# Fitting a nanobody to a STAS domain

How can a binder cover a surface where aromatic rings lie beside charged side chains? Burying the rings is generally favorable, but a charge that loses its surrounding water needs a polar partner. This site on a STAS domain-containing protein from Geobacteraceae poses that problem across several strands and their adjoining loops.

Target sequence: MDALLHIVPDRFPQYDYFALNGNIDAQAEKQLKELPAKVKQPKVTIDFSKTGRINSMGIALLLRCFKAIREEKKADIELVGLTPMNTMLFKMTGIFLLATPAKV

Starting nanobody sequence: EVQLVESGGRLVRTGGSLRLSCAASGLTDNYYLDSWFRQAPGKEREVVADIIEIINTTWHADFVKGRFTISRDNAKNTVYLQMNSLKPEDTAVYYCARRRLGTEDKKYHWGQGTQVTVSS

Structure prediction before any mutation:
């Protein structure tokens, strides 16, 4: 099975939850461009526990997506399920300027 | 594989208090939504409260807000519902339920239910 990104949504009172299952690369562009419109609550959790590979194109898409969520939807972003490798990657690339990792 | 066992339901007077417990087994991570539901005779099952461990977040339905509190003891793998200021309309079978977050399968696992009866 190819690891094409599939975003699995949940919505709870006062926050949204989205699991990013699969690879985050150029093929994820459509799904990540559509994600901000699905945010309806002032808080959103993004779950990376089943995320596959994240490359430089994927980081660019995530930055664009998270910026849109914060600016257009006025929502705070919390991240869960980060591996140590992805945590370091997000620190180096500026993802954490737009989103907060859940407690360690 | 996952099993949920409720306890603590009984007869109480209006204005009384009661604590329900839900012991869970067969779990390997903390990516789940735990809920209490209730079903009164002749009515549809309705959600009372939710707790999501991984983000340390709870929610309570408006009809119980201020009176009921959901909580969790991670060491005992047990979810609680503290019920205060009970009213006759709170009479129902109470169920705990659990489902995995971040998957397409949104199927709940259900406990057997515990009867709560609130008398005048």
């Amino acid at each position: 099975m190819d690891a094409l990104l599939h975003i699995v949504p949940d919505r709870f009172p006062q926050y949204d939850y989205f699991a990013l299952n699969g690879n985050i690369d150029a093929q994820a562009e459509k799904q990540l461009k559509e994600l901000p419109a699905k945010v309806k609550q002032p808080k959103v959790t993004i779950d990376f526990s089943k995320t596959g590979r994240i490359n430089s194109m994927g980081i660019a898409l995530l930055l664009r997506c998270f910026k849109a969520i914060r600016e257009e939807k006025k929502a705070d972003i919390e991240l869960v399920g980060l591996t140590p490798m992805n945590t370091m990657l997000f620190k180096m690339t500026g993802i954490f300027l737009l989103a907060t990792p859940a407690k360690v | 594989e996952v099993q949920l066992v409720e306890s603590g339901g009984r007869l109480v007077r209006t204005g009384g208090s009661l604590r329900l417990s839900c012991a869970a087994s067969g779990l390997t991570d903390n990516y789940y939504l735990d809920s209490w539901f209730r079903q009164a005779p002749g009515k549809e099952r309705e959600v009372v409260a939710d707790i999501i461990e991984i983000i340390n977040t709870t929610w309570h339905a408006d009809f119980v807000k201020g009176r009921f509190t959901i909580s969790r003891d991670n060491a005992k793998n047990t979810v609680y519902l503290q019920m205060n200021s009970l009213k006759p309309e709170d009479t129902a079978v109470y169920y705990c339920a659990r489902r995995r977050l971040g998957t397409e399968d949104k199927k709940y696992h259900w406990g057997q239910g515990t009867q709560v009866t609130v008398s005048s």

Every structure and outcome here is computed, not measured in an experiment. Residues are numbered sequentially along each chain, not by an antibody convention.

The nanobody begins with all three binding loops on the target. In CDR1, Tyr31 lies against target Asp47 and Ser49. CDR2 covers target Phe12, Pro13, Tyr15, Thr45 and Val80, while CDR3 reaches target Asp10, Tyr17 and Asn21. Each step alters the current lead, the best design so far, and is compared with it.

## CDR2 and the aromatic patch

What does Ile52His do to the starting design?

The modelled interface deteriorates, and the starting design remains the current lead. Binder Ile52 rests against target Phe12 and Tyr15, whereas the histidine variant cannot be placed reliably. A polar imidazole may be a poor replacement for hydrocarbon beside these rings.

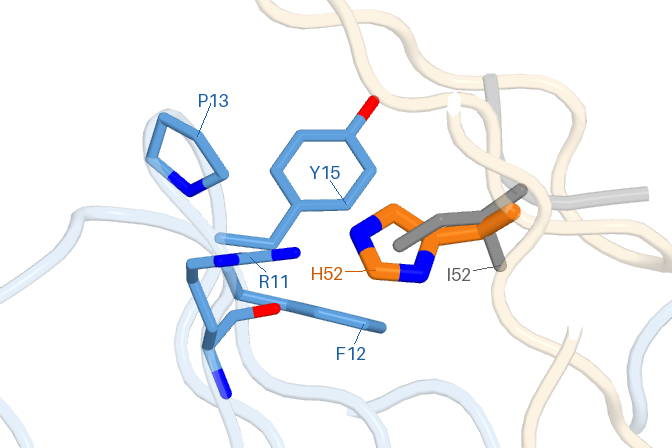
Ile52His is shown near target Arg11, Phe12, Pro13 and Tyr15, with the old side chain gray, the new one orange and target residues blue. These views use one predicted model apiece and draw its polar contacts as dashes; some don't hold up in repeat predictions, and the text doesn't count them.

How do Ile55Met in CDR2 and Thr103Val in CDR3 fare together?

The pair is predicted to bind more tightly and becomes the current lead. Binder Met55 keeps isoleucine's contacts with target Tyr15 and Thr45 and adds Tyr17, plausibly because its flexible chain reaches farther. Binder Val103, like threonine, only grazes target Val8 and Lys50. Elsewhere, binder Tyr31 gains target Gly81, and binder Ile52 leaves target Tyr15. Neither substitution can be credited alone.

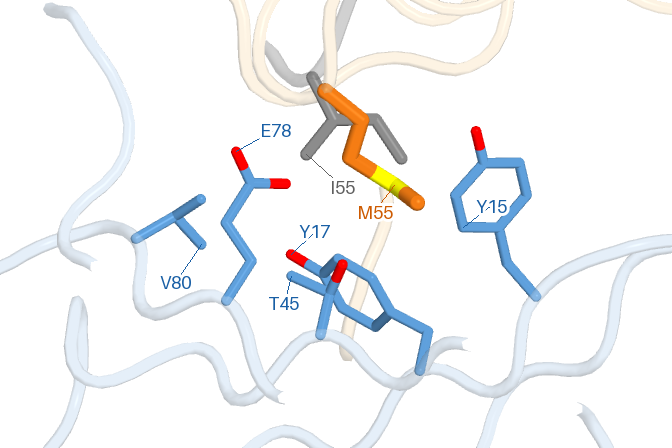
Ile55Met is shown with target Tyr15, Tyr17, Thr45, Glu78 and Val80.

What follows from Ile54Tyr, next door in CDR2?

This is a poorer predicted binder, so Ile54 stays. The isoleucine sits against target Val80, while tyrosine merely brushes target Lys103. Binder Met55 trades target Tyr15 for Val80, and binder Glu104 loses its packing against target His6 and Val8. The larger ring may shift how the whole nanobody sits.

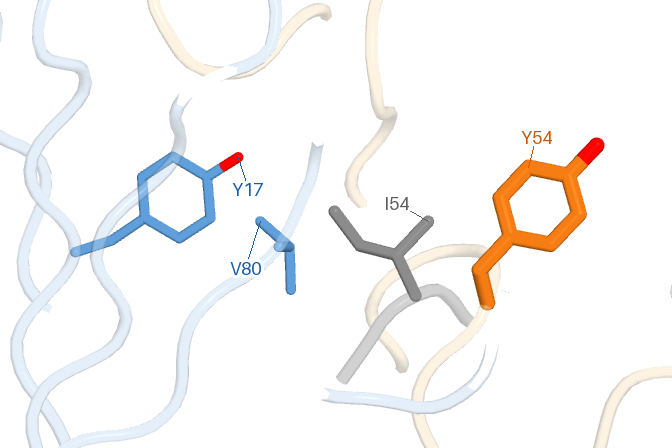
Ile54Tyr appears beside target Tyr17 and Val80.

## CDR2 and CDR3 around target Asp10 and Phe12

What happens when Ile52Val is combined with Arg99Asp in CDR3?

The modelled interface deteriorates sharply, and both substitutions are dropped. In the current lead, Ile52 touches target Phe12 and Arg99 forms a salt bridge with target Asp10. The variant has no dependable placement. Putting an acid near another acid is a likely cause, although the shorter valine may contribute.

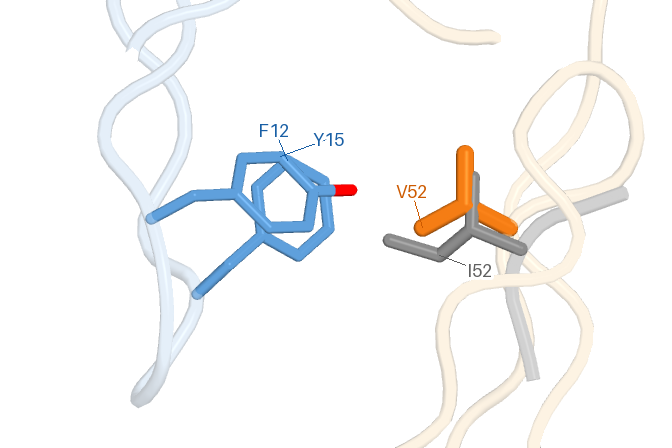
Ile52Val is drawn with target Phe12 and Tyr15.

How does the design respond to Asn56Ser in CDR2 with Gly102Met in CDR3?

It is predicted to bind far more weakly, leaving the current lead unchanged. Binder Asn56 has no consistent target partner, but the backbone of Gly102 hydrogen-bonds to target Asn21. No convincing arrangement emerges for the variant. Glycine probably permits a close approach that methionine obstructs, though this step does not separate the two substitutions.

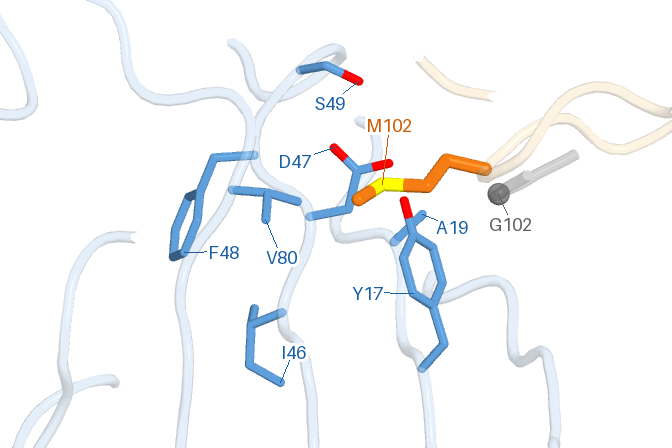
Gly102Met is laid onto the earlier design's pose, near target residues including Tyr17, Ala19, Asp47 and Ser49.

What is the effect of Arg99His with Val103Tyr, both in CDR3?

The result is a much poorer predicted binder and is set aside. Binder Arg99 pairs with target Asp10, and binder Val103 skims target Val8 and Lys50; where their replacements sit is uncertain. Histidine is shorter than arginine and mostly uncharged at neutral pH, so it may fail to sustain the salt bridge. Tyrosine's bulk could also interfere.

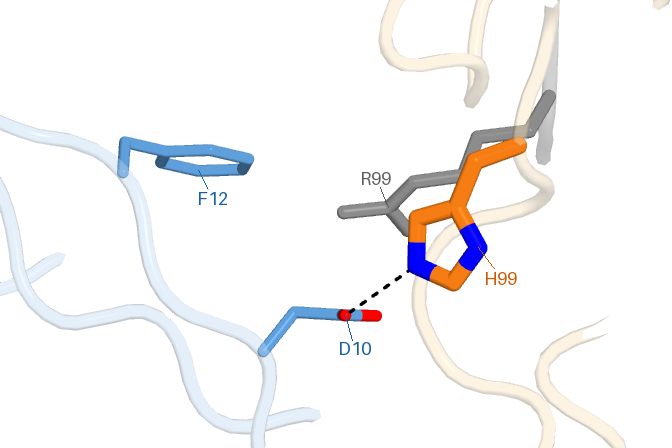
Arg99His is shown beside target Asp10 and Phe12.

Where does Thr57Ser in CDR2 leave the design?

Predicted binding is about the same, and the current lead keeps Thr57. Threonine rests on target Tyr15, which serine only just reaches, and binder Tyr31 loses target Gly81. The extra methyl group seems to contribute little in this design.

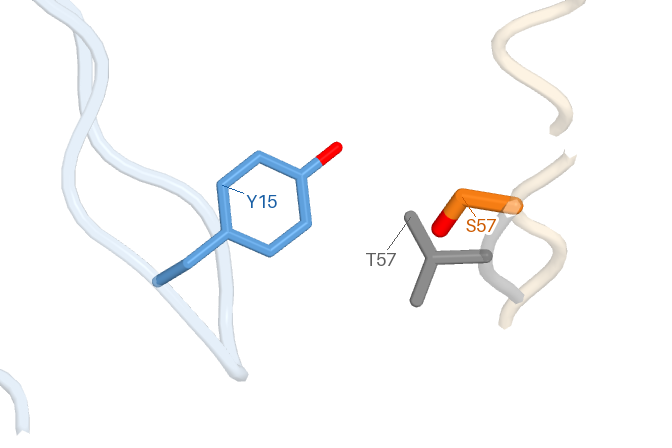
Thr57Ser appears next to target Tyr15.

What does Arg99Lys do in CDR3?

The modelled interface deteriorates greatly, so Arg99 is retained. Arginine bridges to target Asp10, but the lysine variant finds no reliable position on the target. Both residues are positive, which suggests that charge is not enough. The reach of arginine and the hydrogen-bonding geometry of its flat guanidinium group probably matter too.

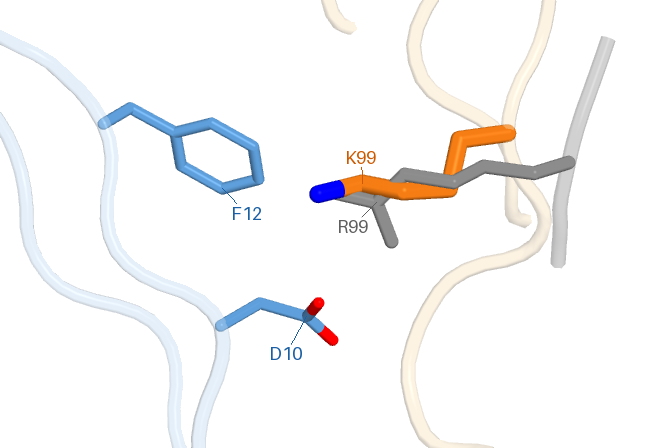
Arg99Lys is drawn with target Asp10 and Phe12.

## CDR1 and its neighboring loops

How do Leu33Val in CDR1 and Ile52Tyr in CDR2 perform together?

The modelled interface improves, and both substitutions enter the current lead. Binder Leu33 only grazes target Phe12, and valine has no regular contact. Where Ile52 touches just target Phe12, Tyr52 lies across target Arg11, Phe12 and Pro13 and hydrogen-bonds to Arg11, including its backbone.

Nearby, binder Asp50 gains a salt bridge with target Arg11, while binder Ile54 and Thr57 reach target Phe12 and Pro13, respectively. Binder Met55 leaves target Thr45, and binder Leu101 leaves target Phe12. Tyrosine's broad ring and distant hydroxyl may suit this target loop as the smaller histidine does not, but its effect cannot be separated from that of Leu33Val.

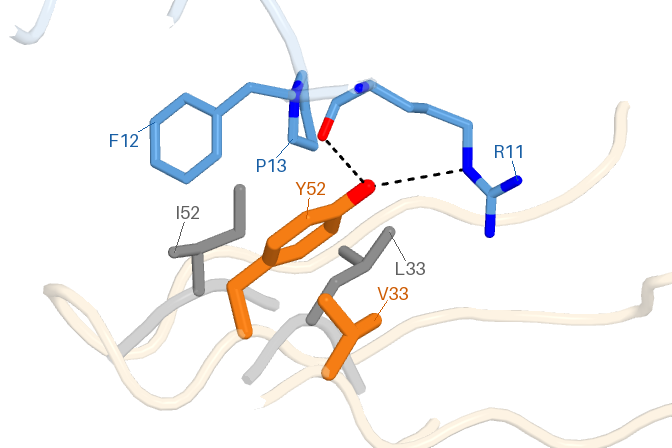
Ile52Tyr and Leu33Val are shown with target Arg11, Phe12 and Pro13.

What comes of pairing Asn30Trp in CDR1 with Arg99Glu in CDR3?

The variant is predicted to bind much more weakly and is discarded. Binder residue 30 contacts target Lys50 as either asparagine or tryptophan. Binder Glu99 removes arginine's unfavorable closeness to target Arg11, but replaces the salt bridge to target Asp10 with neighboring negative charges. Binder Lys106 also loses its hydrogen bond to the target Pro9 backbone, and binder Val103 leaves target Lys50. Charge reversal is the likelier cause, though it is not isolated here.

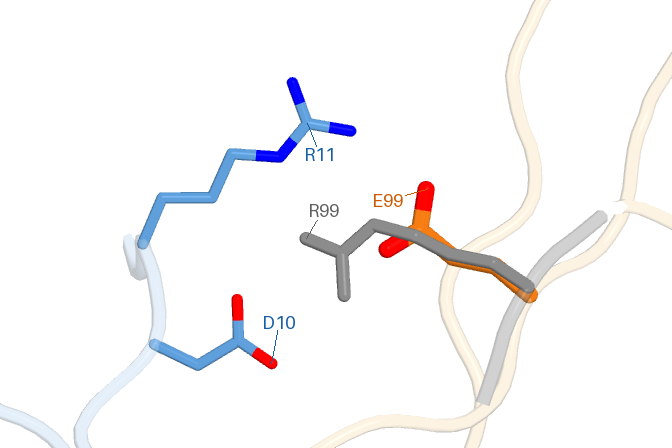
Arg99Glu appears beside target Asp10 and Arg11.

What happens with Asp29Ser in CDR1?

This is a better predicted binder, and it becomes the current lead. Neither aspartate nor serine touches the target consistently, and the contact gained lies elsewhere, between binder Met55 and target Val80. The local contacts do not explain the improvement.

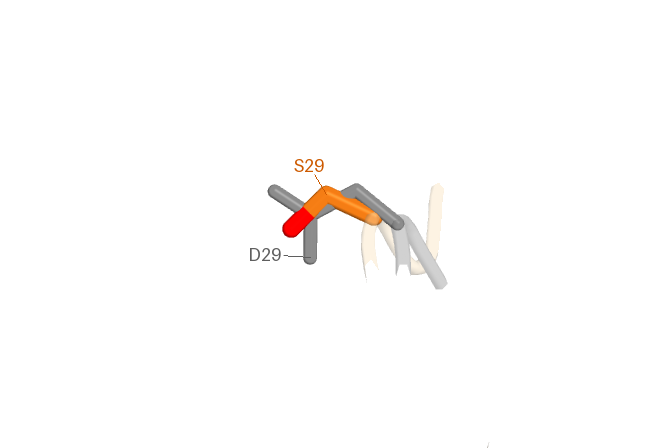
Asp29Ser is shown with no target residue close enough to draw.

How does CDR2 respond to Met55Ile with Thr57Tyr?

The modelled interface deteriorates severely, and neither substitution is kept. Binder Met55 spans target Phe12, Tyr15, Val80 and Ala102, whereas isoleucine reaches only Val80. Binder Thr57 rests on target Phe12 and Pro13, while tyrosine lies on Tyr15 instead.

Binder Leu101 regains target Phe12, but binder Tyr31 loses its packing and hydrogen bond with target Gly81, and binder Tyr52 stops packing against target Arg11. Together, the new shapes appear to disturb the fit beyond their own positions.

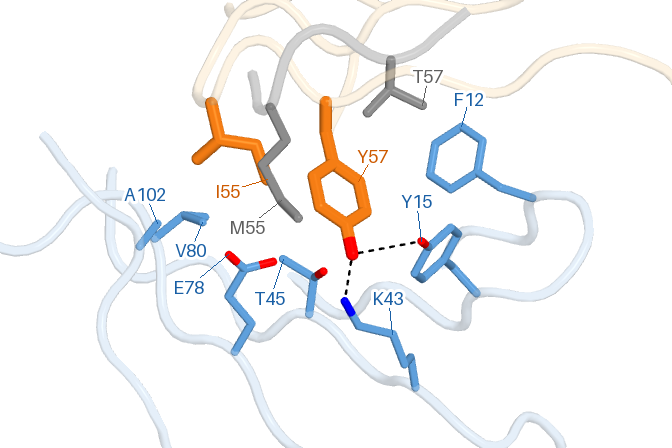
Met55Ile and Thr57Tyr are drawn among target residues including Phe12, Tyr15, Val80 and Ala102.

## CDR3 beside target Asn21 and Lys50

What is the outcome of Val103Ser?

Predicted binding weakens, so Val103 stays. Valine lies against target Lys50, while serine makes only glancing contact with target Val8, Asp10 and Lys50. Binder Met55 also loses target Val80. A small polar group may cover the hydrocarbon part of the lysine less well.

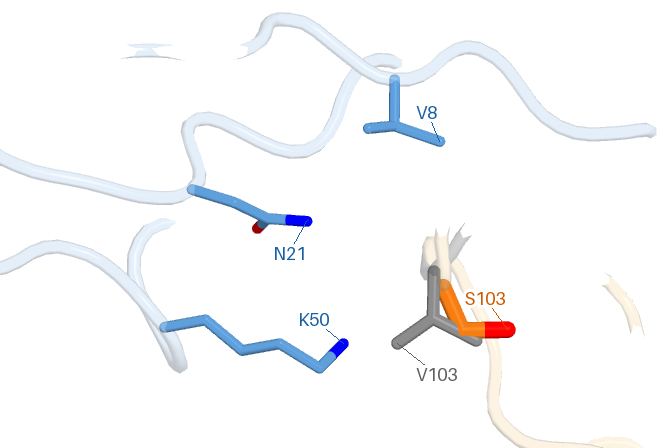
Val103Ser is shown with target Val8, Asn21 and Lys50.

How does Gly102Arg fare?

It gives a far poorer predicted binder and is not carried forward. The backbone of binder Gly102 hydrogen-bonds to target Asp10 and Asn21, and the arginine variant cannot be positioned with confidence. As with methionine earlier, a long side chain may lack room, or the loop may need glycine's backbone freedom.

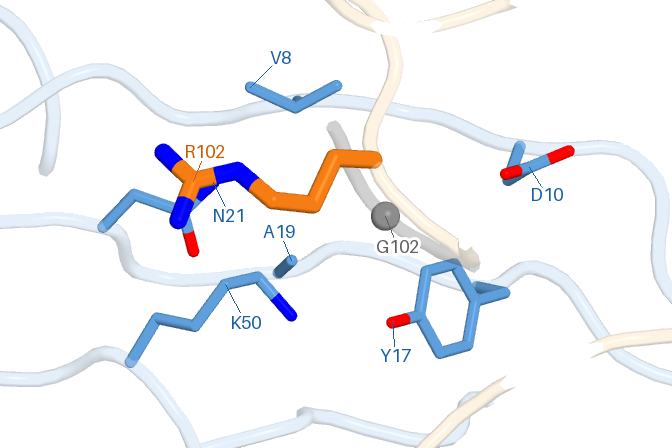
Gly102Arg is laid onto the earlier design's pose, near target residues including Asp10, Tyr17, Asn21 and Lys50.

What do Leu101Asn and Gly102Glu do together?

The modelled interface deteriorates steeply, and the current lead stands. Binder Leu101 lies against target Asp10 and Tyr17 and makes a backbone hydrogen bond to target Lys50, while binder Gly102 bonds to target Asp10 and Asn21. The variant has no trustworthy placement. Lost nonpolar packing, crowding and an added charge near the target's acids are all possible causes.

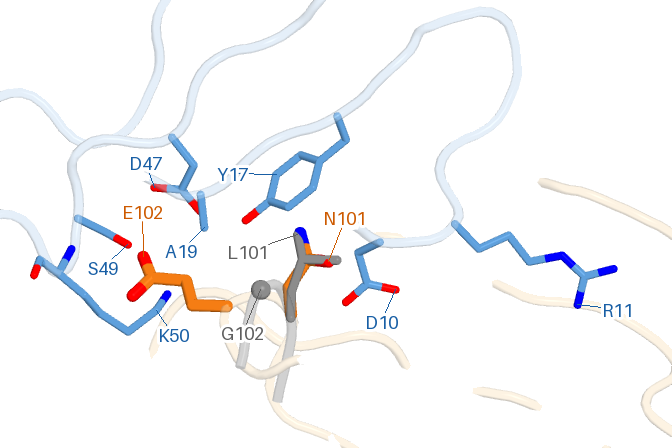
Leu101Asn and Gly102Glu are laid onto the earlier design's pose, near target residues including Asp10, Tyr17, Asp47 and Lys50.

What follows from Arg100Lys?

The modelled interface is essentially unchanged, and the current lead keeps Arg100. Either side chain only brushes target Asp10. The same exchange is very costly at binder position 99, probably because that arginine forms a salt bridge and this one does not.

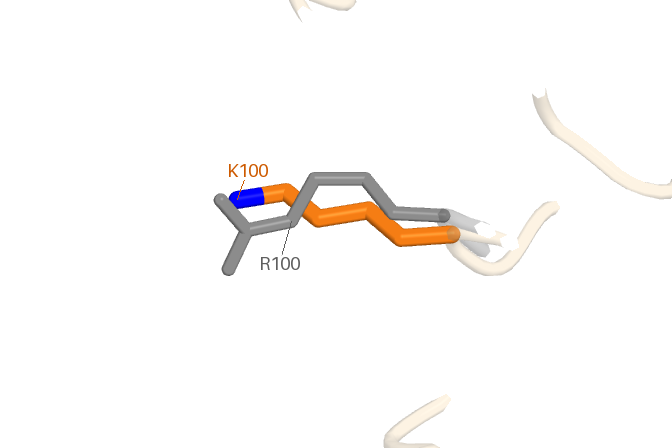
Arg100Lys is shown with no target residue near enough to include.

How does the design respond to Val103Glu?

It is predicted to bind more weakly, so valine remains. Like valine, glutamate rests against target Lys50, but no salt bridge appears, and binder Met55 loses target Val80. The carboxylate may be giving up water without gaining a well-placed partner.

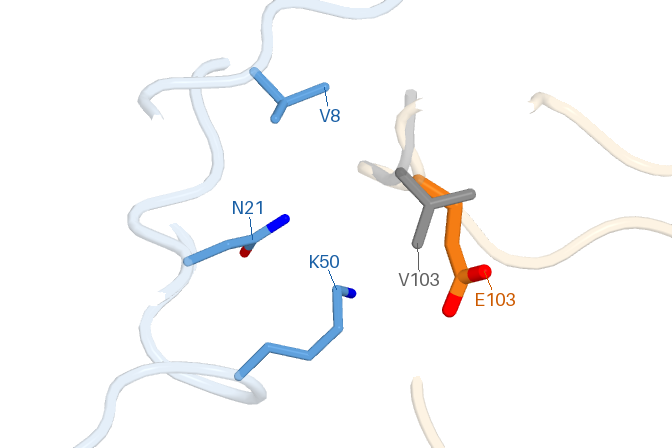
Val103Glu appears with target Val8, Asn21 and Lys50.

## The interface as a whole

The best design overall carries Asp29Ser, Leu33Val, Ile52Tyr, Ile55Met and Thr103Val. It is a far better predicted binder than the starting nanobody, and its interface is modelled with confidence.

Its sequence: EVQLVESGGRLVRTGGSLRLSCAASGLTSNYYVDSWFRQAPGKEREVVADIYEIMNTTWHADFVKGRFTISRDNAKNTVYLQMNSLKPEDTAVYYCARRRLGVEDKKYHWGQGTQVTVSS

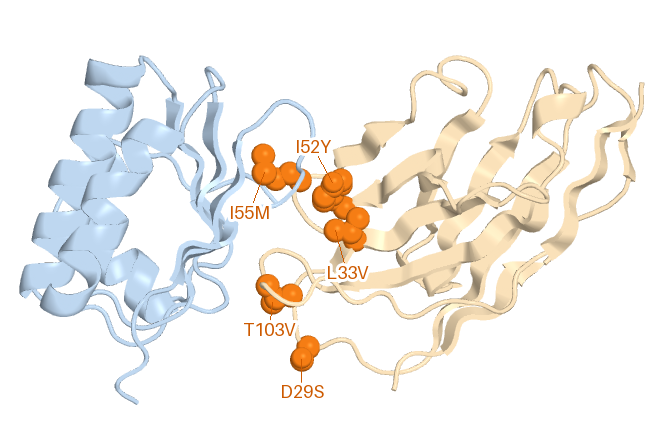
The whole complex is shown with the target pale blue, the binder pale orange and side chains that differ from the start as orange spheres.

In CDR3, the predictions favor arginine at position 99, paired with target Asp10, and glycine at 102, with its backbone against target Asp10 and Asn21. Single substitutions support both preferences. At binder position 103, nonpolar valine suits target Lys50 better than serine or glutamate does. Binder Leu101 covers target Tyr17, and binder Lys106 engages target Pro9 and Asp10, though their individual contributions are untested.

In CDR2, the predictions favor close packing around target Phe12 and Pro13. The binder supplies a hydrogen-bonding tyrosine at 52, isoleucine at 54, flexible methionine at 55 and a small residue at 57, with the evidence for Tyr52 and Met55 coming from paired substitutions. The binder's unaltered Trp59 rests on target Pro13, and its Tyr31 covers target Asp47, Ser49, Val80 and Gly81. Serine is favored over aspartate at binder position 29, for no evident structural reason.

The predictions argue against replacing binder Arg99, even with lysine, and against long side chains at 102, histidine at 52 or tyrosine at 54. They favor a binder that covers the target's aromatic patch while meeting its polar groups with suitable geometry as well as suitable charge.